Designing a minibinder against a hemerythrin HHE domain protein

The target was the hemerythrin HHE cation binding domain-containing protein from Sphingomonas sp. BK069.

Target sequence: MASIHADEHRHMIGLASTIIALARHDACERADEIARLRLQFARLVNSHCAEEGRAIQDAVRAGIVPSDLASSMQRELLAWRADLATCNCEWPSSRLIREPSEFAIRFRKLIEALQSYVAREEAQILTPMGRA

Starting binder sequence: MSAREITEAFFKSLKRIKKKAISNPDLSKLFDKAINLGVEVFIELEPYQNEGAYGENTGKPEEISKLFNELAKVFAELVKKA

Computed backbone of the complex, before any changes:
């Protein structure tokens, strides 16, 4: 049974994959589209994390999810969100166009970390929440 | 100072204090707020970063200024406590 949070994880990863592909192959020609997708990704991450954080806290209060597990994973997610914000700052569109391969390398590593995180979150937190 | 330069300075400062802020529960709550405000600033400023000098556009200068002031207060508290 897929949760809405897991669907949002797929959407975030799909957007990120598109950004990486465009940066690698069409950075100069599609610069405006890349910028729009990066803003869309940032907005989706922010709204997803806020909504999901509320749901996880409710599950902790209900005794469905261990408090220390939720806290540990929320700190890891916060660290990742800070890394995304840093990447957004360090890579304005003008630099991305000039150094697209380096952006793609940096952003891919960030997305790989997200993929690892969401896999663990789905297994350890979201699945128990869905059974309750 | 351009919108780009302000955004860059903010995120460099976030990077500097990240470890301490995340490991302390009181600081991590403030850090989360700083990240959320920084994302809002990034979204509000992105149209201006590609159009030249900040302030030539008719965007939302009062909202941007309010966001920067709120962000500055949160960040000053983070730096003081970290």
């Amino acid at each position: 049974m897929a949760s809405i949070h897991a669907d949002e994880h797929r959407h975030m990863i799909g957007l990120a994959s598109t950004i990486i592909a465009l940066a690698r192959h069409d950075a100069c020609e599609r610069a405006d589209e890349i910028a729009r997708l990066r803003l869309q990704f940032a907005r989706l991450v922010n709204s997803h994390c806020a909504e999901e954080g509320r749901a996880i806290q409710d599950a902790v209060r209900a005794g469905i999810v261990p408090s220390d597990l939720a806290s540990s994973m929320q700190r890891e997610l916060l660290a990742w969100r800070a890394d995304l914000a840093t990447c957004n700052c360090e890579w304005p569109s003008s630099r991305l166009i000039r150094e697209p391969s380096e952006f793609a390398i940096r952003f891919r590593k960030l997305i790989e970390a997200l993929q690892s995180y969401v896999a663990r979150e789905e297994a350890q937190i979201l699945t128990p929440m869905g059974r309750a | 100072m351009s919108a780009r330069e302000i955004t860059e300075a903010f995120f460099k400062s976030l990077k500097r204090i990240k470890k301490k802020a995340i490991s302390n529960p009181d600081l991590s709550k403030l850090f989360d707020k700083a990240i959320n405000l920084g994302v809002e600033v990034f979204i509000e400023l992105e149209p201006y970063q590609n159009e030249g000098a900040y302030g030539e556009n008719t965007g939302k200068p009062e909202e941007i200024s309010k966001l920067f002031n709120e962000l500055a207060k949160v960040f000053a508290e983070l730096v003081k406590k970290a």

All structures and binding effects described here were computed, not measured.

Step 1. The binder's E46L variant showed essentially unchanged predicted binding. Glutamate 46, on the binder's second helix, had rested against target L39, and leucine kept that contact while reaching target A35. Binder Q49 and N50 also picked up contacts with target P92 and the S94 backbone, respectively. The additions brought no clear benefit, so the starting sequence remained the working design.

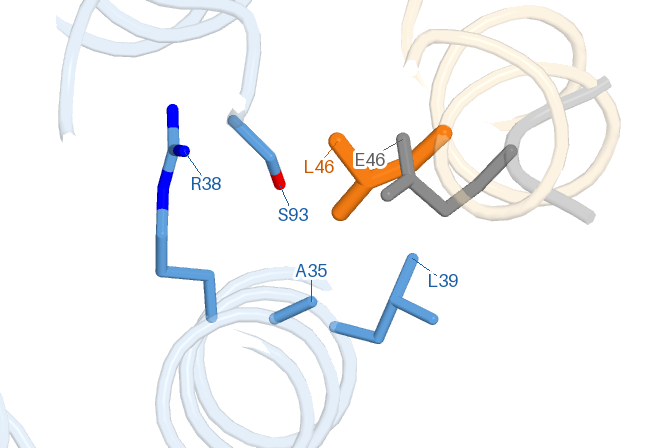
E46L beside target A35, R38, L39 and S93, with the old side chain in gray, the new one in orange and target residues in blue. Only one of the repeated predictions is pictured each time, with dashes for its possible hydrogen bonds; a bond that most other predictions lack is treated as absent in the text.

Step 2. The V39S+F42Y+I43L variant's engagement with the target was predicted to remain steady. Serine 39 only grazed target N46, where valine had packed. Tyrosine 42 kept target N88 but traded L39 for C89, while leucine 43 moved from target R43 to L39. Gains and losses may have cancelled, and none of the swaps was kept.

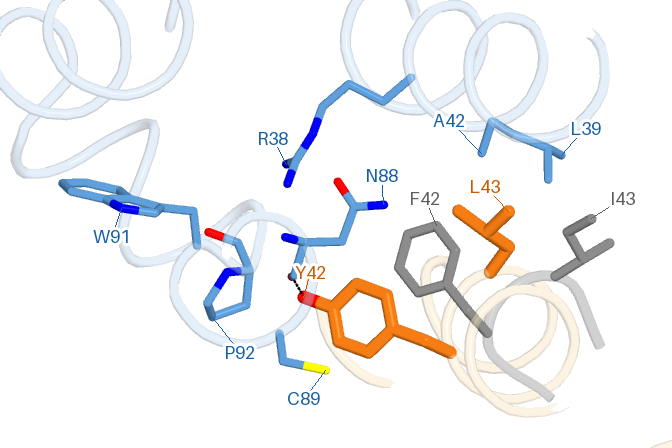
F42Y and I43L among target residues including L39, A42, N88 and C89.

Step 3. With S28R, predicted affinity for the target increased. Serine 28, on the second helix, had scarcely reached target L78, whereas arginine lay against both L78 and R75. Binder F42 also gained contact with target R38 and A42. The long arginine side chain plausibly supplied enough packing to outweigh placing two positive charges close together. S28R entered the working design.

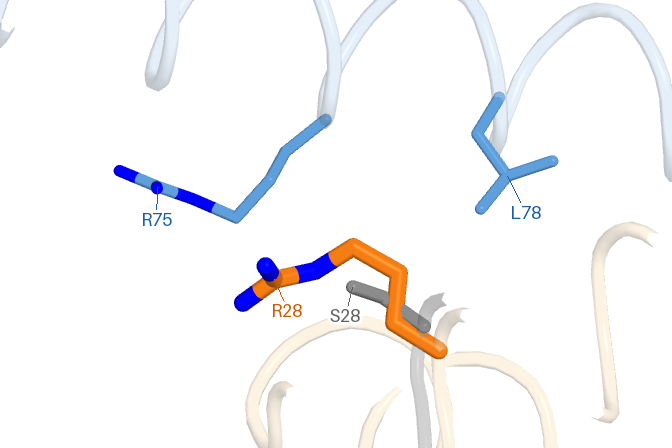
S28R beside target R75 and L78.

Step 4. After R28E+F31L, the binder was predicted to hold the target far more loosely than the working design did. Binder R28 had touched target R75 and L78, and binder F31 had covered target L78 and A82. The variant could not be placed reliably on the target, so its contacts offered no explanation, and neither swap could be blamed alone. Both were discarded.

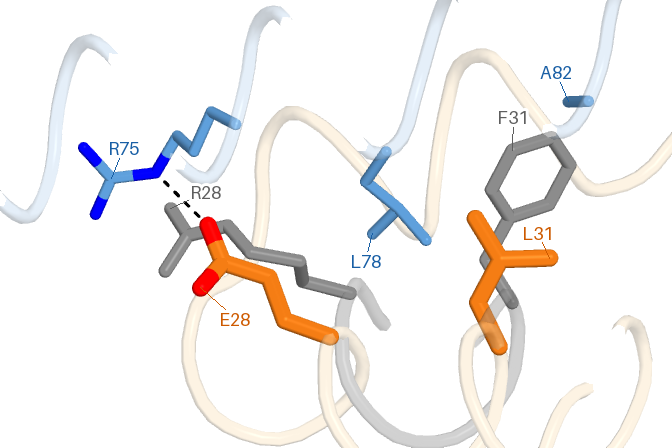
R28E+F31L with target R75, L78 and A82.

Step 5. The E8K+F42Y variant showed better computed binding. Lysine 8, on the first helix, touched target C89 as glutamate had. Tyrosine 42 retained the phenylalanine's contacts with target L39, A42 and N88 but gave up R38. These contacts did not explain the gain, which could have come from the charge reversal, the added hydroxyl or both. The pair was carried forward.

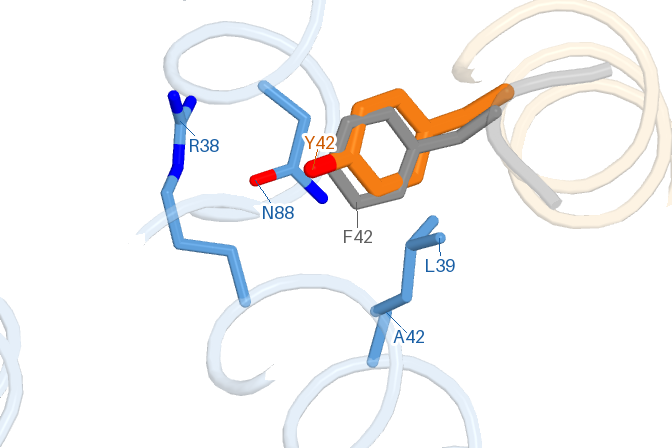
F42Y beside target R38, L39, A42 and N88.

Step 6. The V39E+I43L variant's modelled engagement faded sharply. Valine 39 had packed against target N46, while glutamate instead met target A85 and hydrogen-bonded to N88. Leucine 43 kept target R43 and added L39. Since I43L had been tolerated within step 2, suspicion fell on the glutamate: stripping water from a carboxylate can cost more than a hydrogen bond repays. The working design stayed as it was.

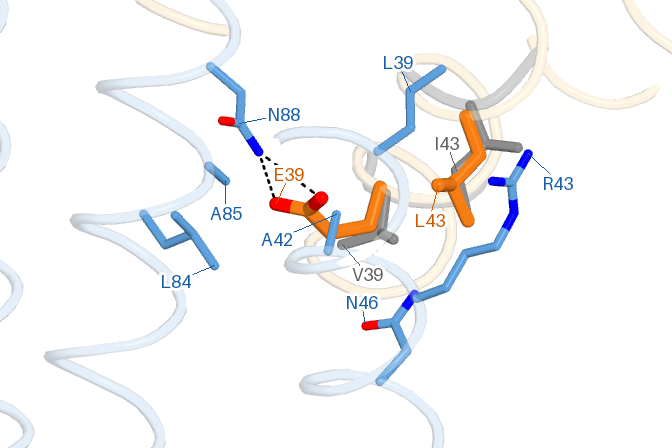
V39E+I43L among target residues including L39, R43, N46, A85 and N88.

Step 7. With R28M, expected affinity decreased. Methionine kept the contact with target R75, added Q74 and removed the pairing of like charges, although binder I22 lost touch with target A79. Relieving an apparent repulsion was evidently not enough, and the local contacts gave no clear reason for the decline. Arginine stayed in the working design.

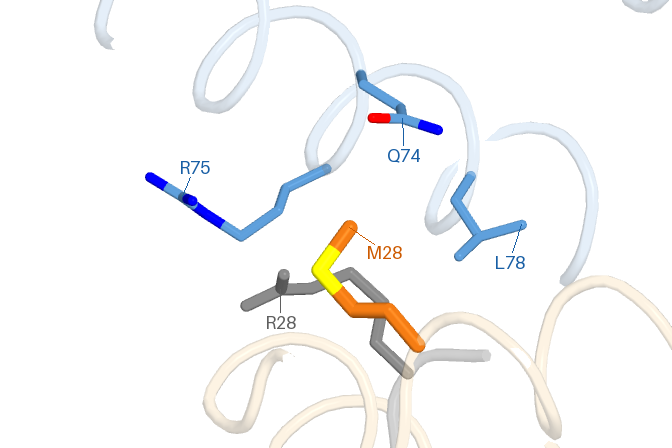
R28M beside target Q74, R75 and L78.

Step 8. After D32S+N36T, the binder was predicted to grip the target more tightly than the working design did. Serine 32 replaced the aspartate's salt bridge to target R81 with hydrogen bonds, including one involving backbone. Threonine 36 preserved the asparagine's bond to R81 and added a backbone hydrogen bond with target N46. Binder I43 and Y54 gained packing on target A42 and L39, respectively, suggesting that shorter polar side chains let the second helix settle closer. Both swaps were kept.

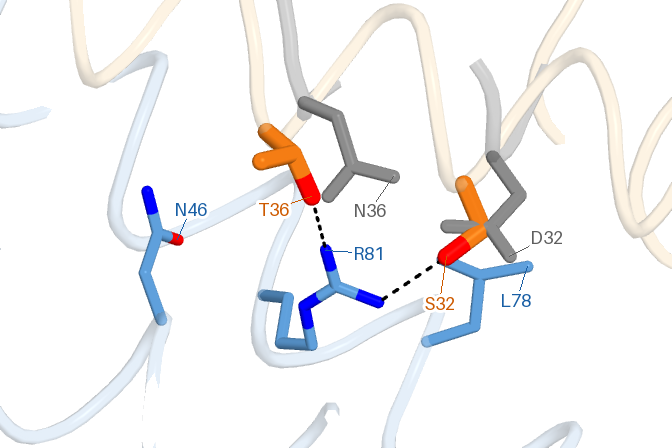
D32S+N36T with target N46, L78 and R81.

Step 9. The K8L+I35R variant showed much poorer predicted binding. Binder K8 had touched target C89, and binder I35 had sat against target R81 and A82. No trustworthy arrangement of the new complex emerged. A long, positive side chain forced into the isoleucine's place beside R81 was a plausible cause, though it was never tested alone. The pair was dropped.

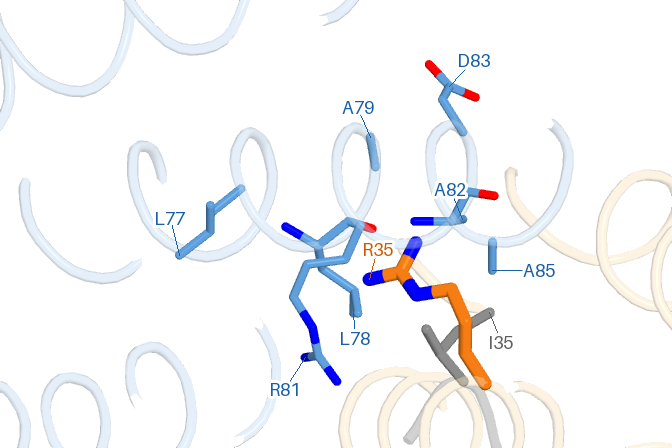
I35R, with the variant laid onto the earlier design's pose, among target residues including L78, R81, A82 and A85.

Step 10. The N50K+Y54L variant's engagement with the target was predicted to fade. In the binder's loop, position 50 made no lasting contact as either asparagine or lysine. Tyrosine 54, however, had spread across target A35, R36 and L39, and leucine held none of them. Binder Y42 and I43 also lost target A42. Removal of the aromatic ring seemed the simplest explanation, although N50K may have contributed. Neither swap was retained.

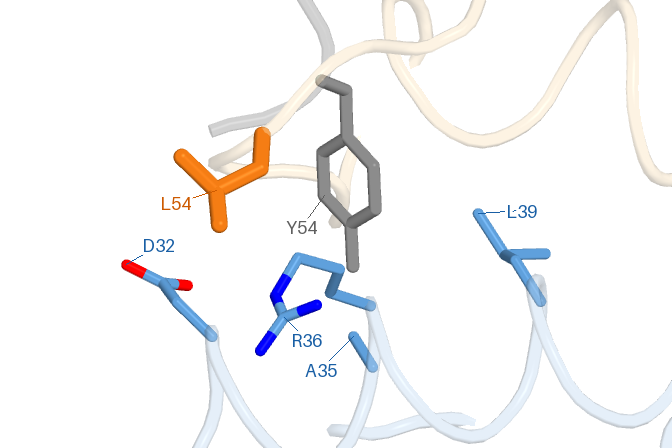
Y54L beside target D32, A35, R36 and L39.

Step 11. With Q49H+N50K, computed affinity fell steeply. Neither original residue had held a steady contact; histidine 49 now reached target A35, while lysine 50 remained free. The binder shifted on the target, and its K8, I43 and Y54 lost target C89, A42 and L39, respectively. A local gain apparently came at the expense of packing across the interface. The working design was left unchanged.

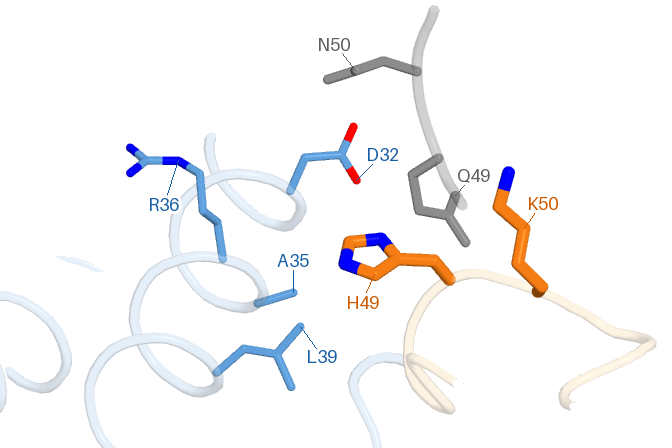
Q49H+N50K near target D32, A35, R36 and L39, with the old binder laid onto the new pose.

Step 12. After R28S+V39F+N50L, the modelled hold on the target was far looser than the working design's. Serine 28 gave up target R75, undoing the swap from step 3. Phenylalanine 39 kept target N46 and exchanged A42 for L84 and A85, while leucine 50 found target A35. Binder S32 lost its backbone hydrogen bond with target R81, and binder Y42 and Y54 lost some packing. The added bulk may have unseated the helix, but the effects could not be separated. All three swaps were rejected.

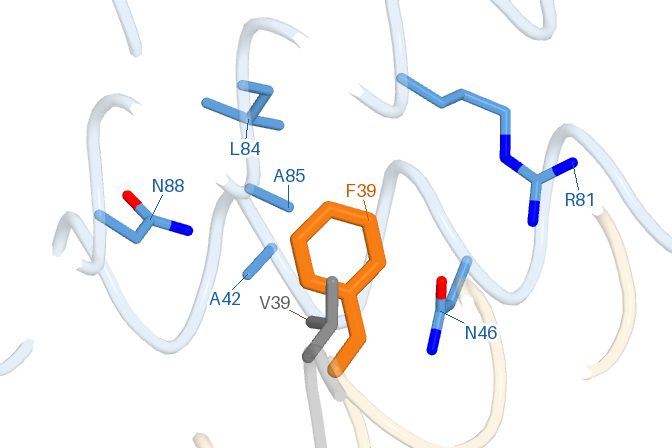
V39F among target residues including A42, N46, L84 and A85.

Step 13. The S23D+I43Q variant showed poorer binding in the prediction. Binder position 23 had no stable contact before or after. Isoleucine 43 had packed against target A42 and R43, whereas glutamine turned to L39. The backbone hydrogen bonds involving binder S32 and T36 also disappeared. A branched, nonpolar residue at 43 may therefore have helped seat the second helix. Neither swap went forward.

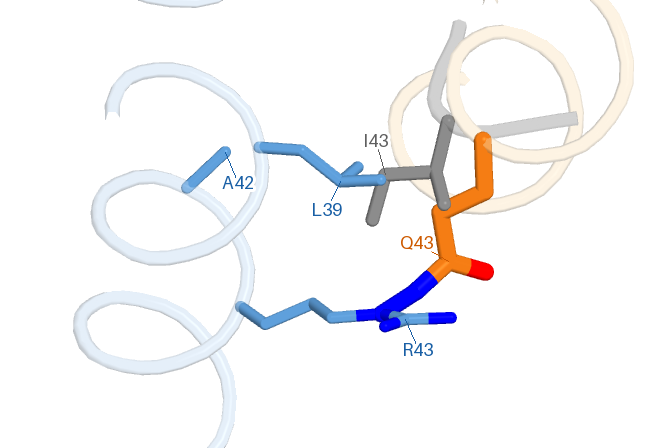
I43Q beside target L39, A42 and R43.

Step 14. The K18A+Q49E+N50V variant's predicted engagement weakened greatly. Alanine 18 lost both the lysine's salt bridge to target D83 and its packing on A82. In return, glutamate 49 merely brushed target P92, and valine 50 skimmed target D32, A35 and S93. The missing salt bridge probably mattered, but swaps at 49 and 50 had also fared badly with K18 intact. The working design stood.

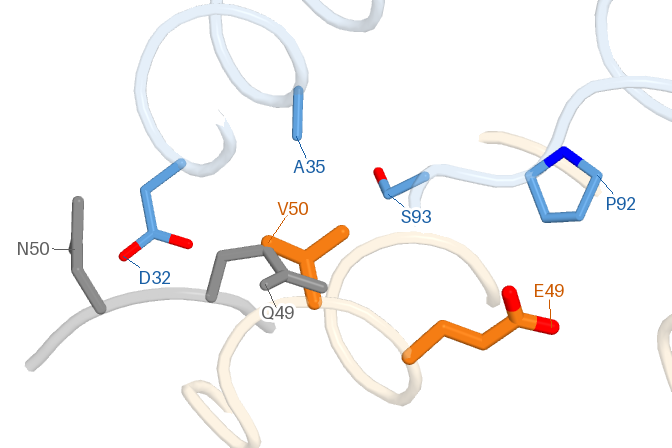
Q49E and N50V near target D32, A35, P92 and S93, with the old binder laid onto the new pose.

Step 15. With N50F alone, expected affinity dropped by a large margin. Where asparagine had made no persistent contact, phenylalanine lay against target A35, R38 and S93, while binder Y54 lost target L39. This single swap showed that a residue could matter without steadily touching the target. Asparagine may have supported a loop shape that the replacements tried could not, and it was retained.

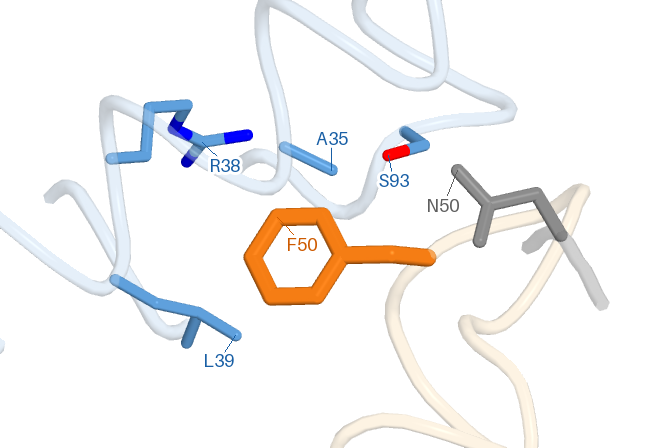
N50F near target A35, R38, L39 and S93, with the old binder laid onto the new pose.

Step 16. After F11L+E44K, the binder was computed to hold on more tightly than the working design did. Phenylalanine 11 had covered target A85 and C89, while leucine met T86, C89 and E90. Binder T7 and F10 now reached target C89, and F10 also touched A85, though binder K8, I22 and S32 each shed some packing. The smaller side chain may have made room for its neighbours. Position 44 stayed off the interface, but its charge reversal could also have contributed. Both swaps were adopted.

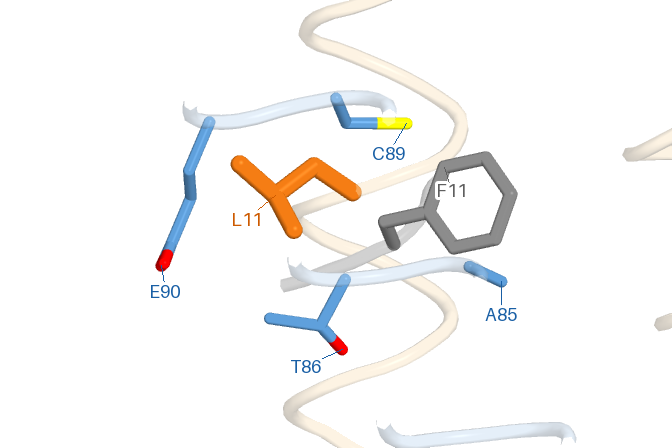
F11L beside target A85, T86, C89 and E90.

Step 17. The K15Y+Y42H+E46G variant showed far poorer modelled binding. Tyrosine 15 made only glancing contacts in place of the lysine's salt bridge to target E90. Histidine 42 left target L39 and A42, keeping N88 and adding C89, and glycine 46 lost L39 too. The binder shifted, and its T7 and F10 came away. Lost charge pairing, reduced packing and glycine's tendency to loosen helices could each have played a part. The swaps were set aside.

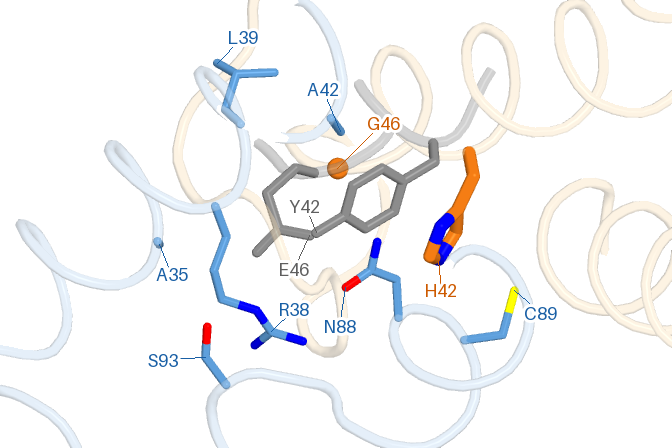
Y42H and E46G among target residues including L39, A42, N88 and C89.

Step 18. The R28I+P47E+Y54F variant's engagement was predicted to intensify. Isoleucine 28 gave up the arginine's hydrogen bond to target S71 but packed against Q74, R75 and L78 without charge repulsion. Glutamate 47 formed a salt bridge with target R43, where proline had made no steady contact. Tyrosine 54 had by now lost its hold in the working design, and phenylalanine recovered target A35, R36 and L39. Each swap offered a plausible benefit, though none was isolated, and all three were kept.

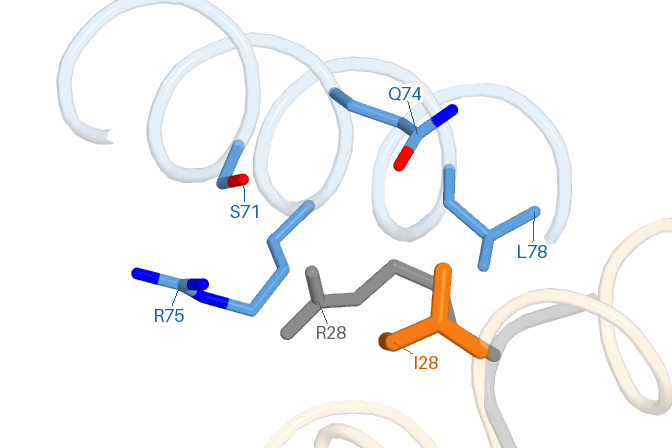
R28I beside target S71, Q74, R75 and L78.

Step 18 gave the best design overall. It differed from the start by E8K+F11L+S28I+D32S+N36T+F42Y+E44K+P47E+Y54F, had a confidently modelled interface and was predicted to bind far better than the starting binder.

Final sequence: MSAREITKAFLKSLKRIKKKAISNPDLIKLFSKAITLGVEVYIKLEEYQNEGAFGENTGKPEEISKLFNELAKVFAELVKKA

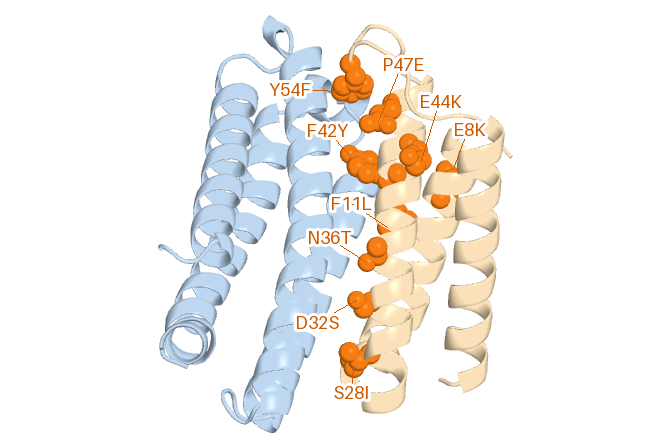
The whole final complex, with the target in pale blue, the binder in pale orange and side chains that differ from the start as orange spheres.

Taken together, the predictions favored two helices presenting a largely nonpolar face. On the first, binder F10, L11 and L14 covered the target surface from A82 to E90. On the second, binder F31 and I35 met target L78 and A82, while V39, an aromatic ring at 42 and I43 lay along target L39 to N46. An aromatic loop residue at 54 extended this face to target A35 and R36. At binder position 28, arginine outperformed serine and methionine, and isoleucine succeeded alongside other swaps, so hydrophobicity alone was no guide.

Among polar contacts, the favored design paired binder K15, K18 and E47 with target E90, D83 and R43, respectively, and offered target R81 small hydroxyl side chains from positions 32 and 36.

The predictions argued most consistently against replacing binder N50. With less certainty, because the swaps came in combinations, they also disfavored charges at binder positions 35 and 39, glutamine at 43, leucine in place of the rings at 31 and 54, and loss of the lysines at 15 and 18. New contacts near the loop were no bargain when established packing was lost along with them.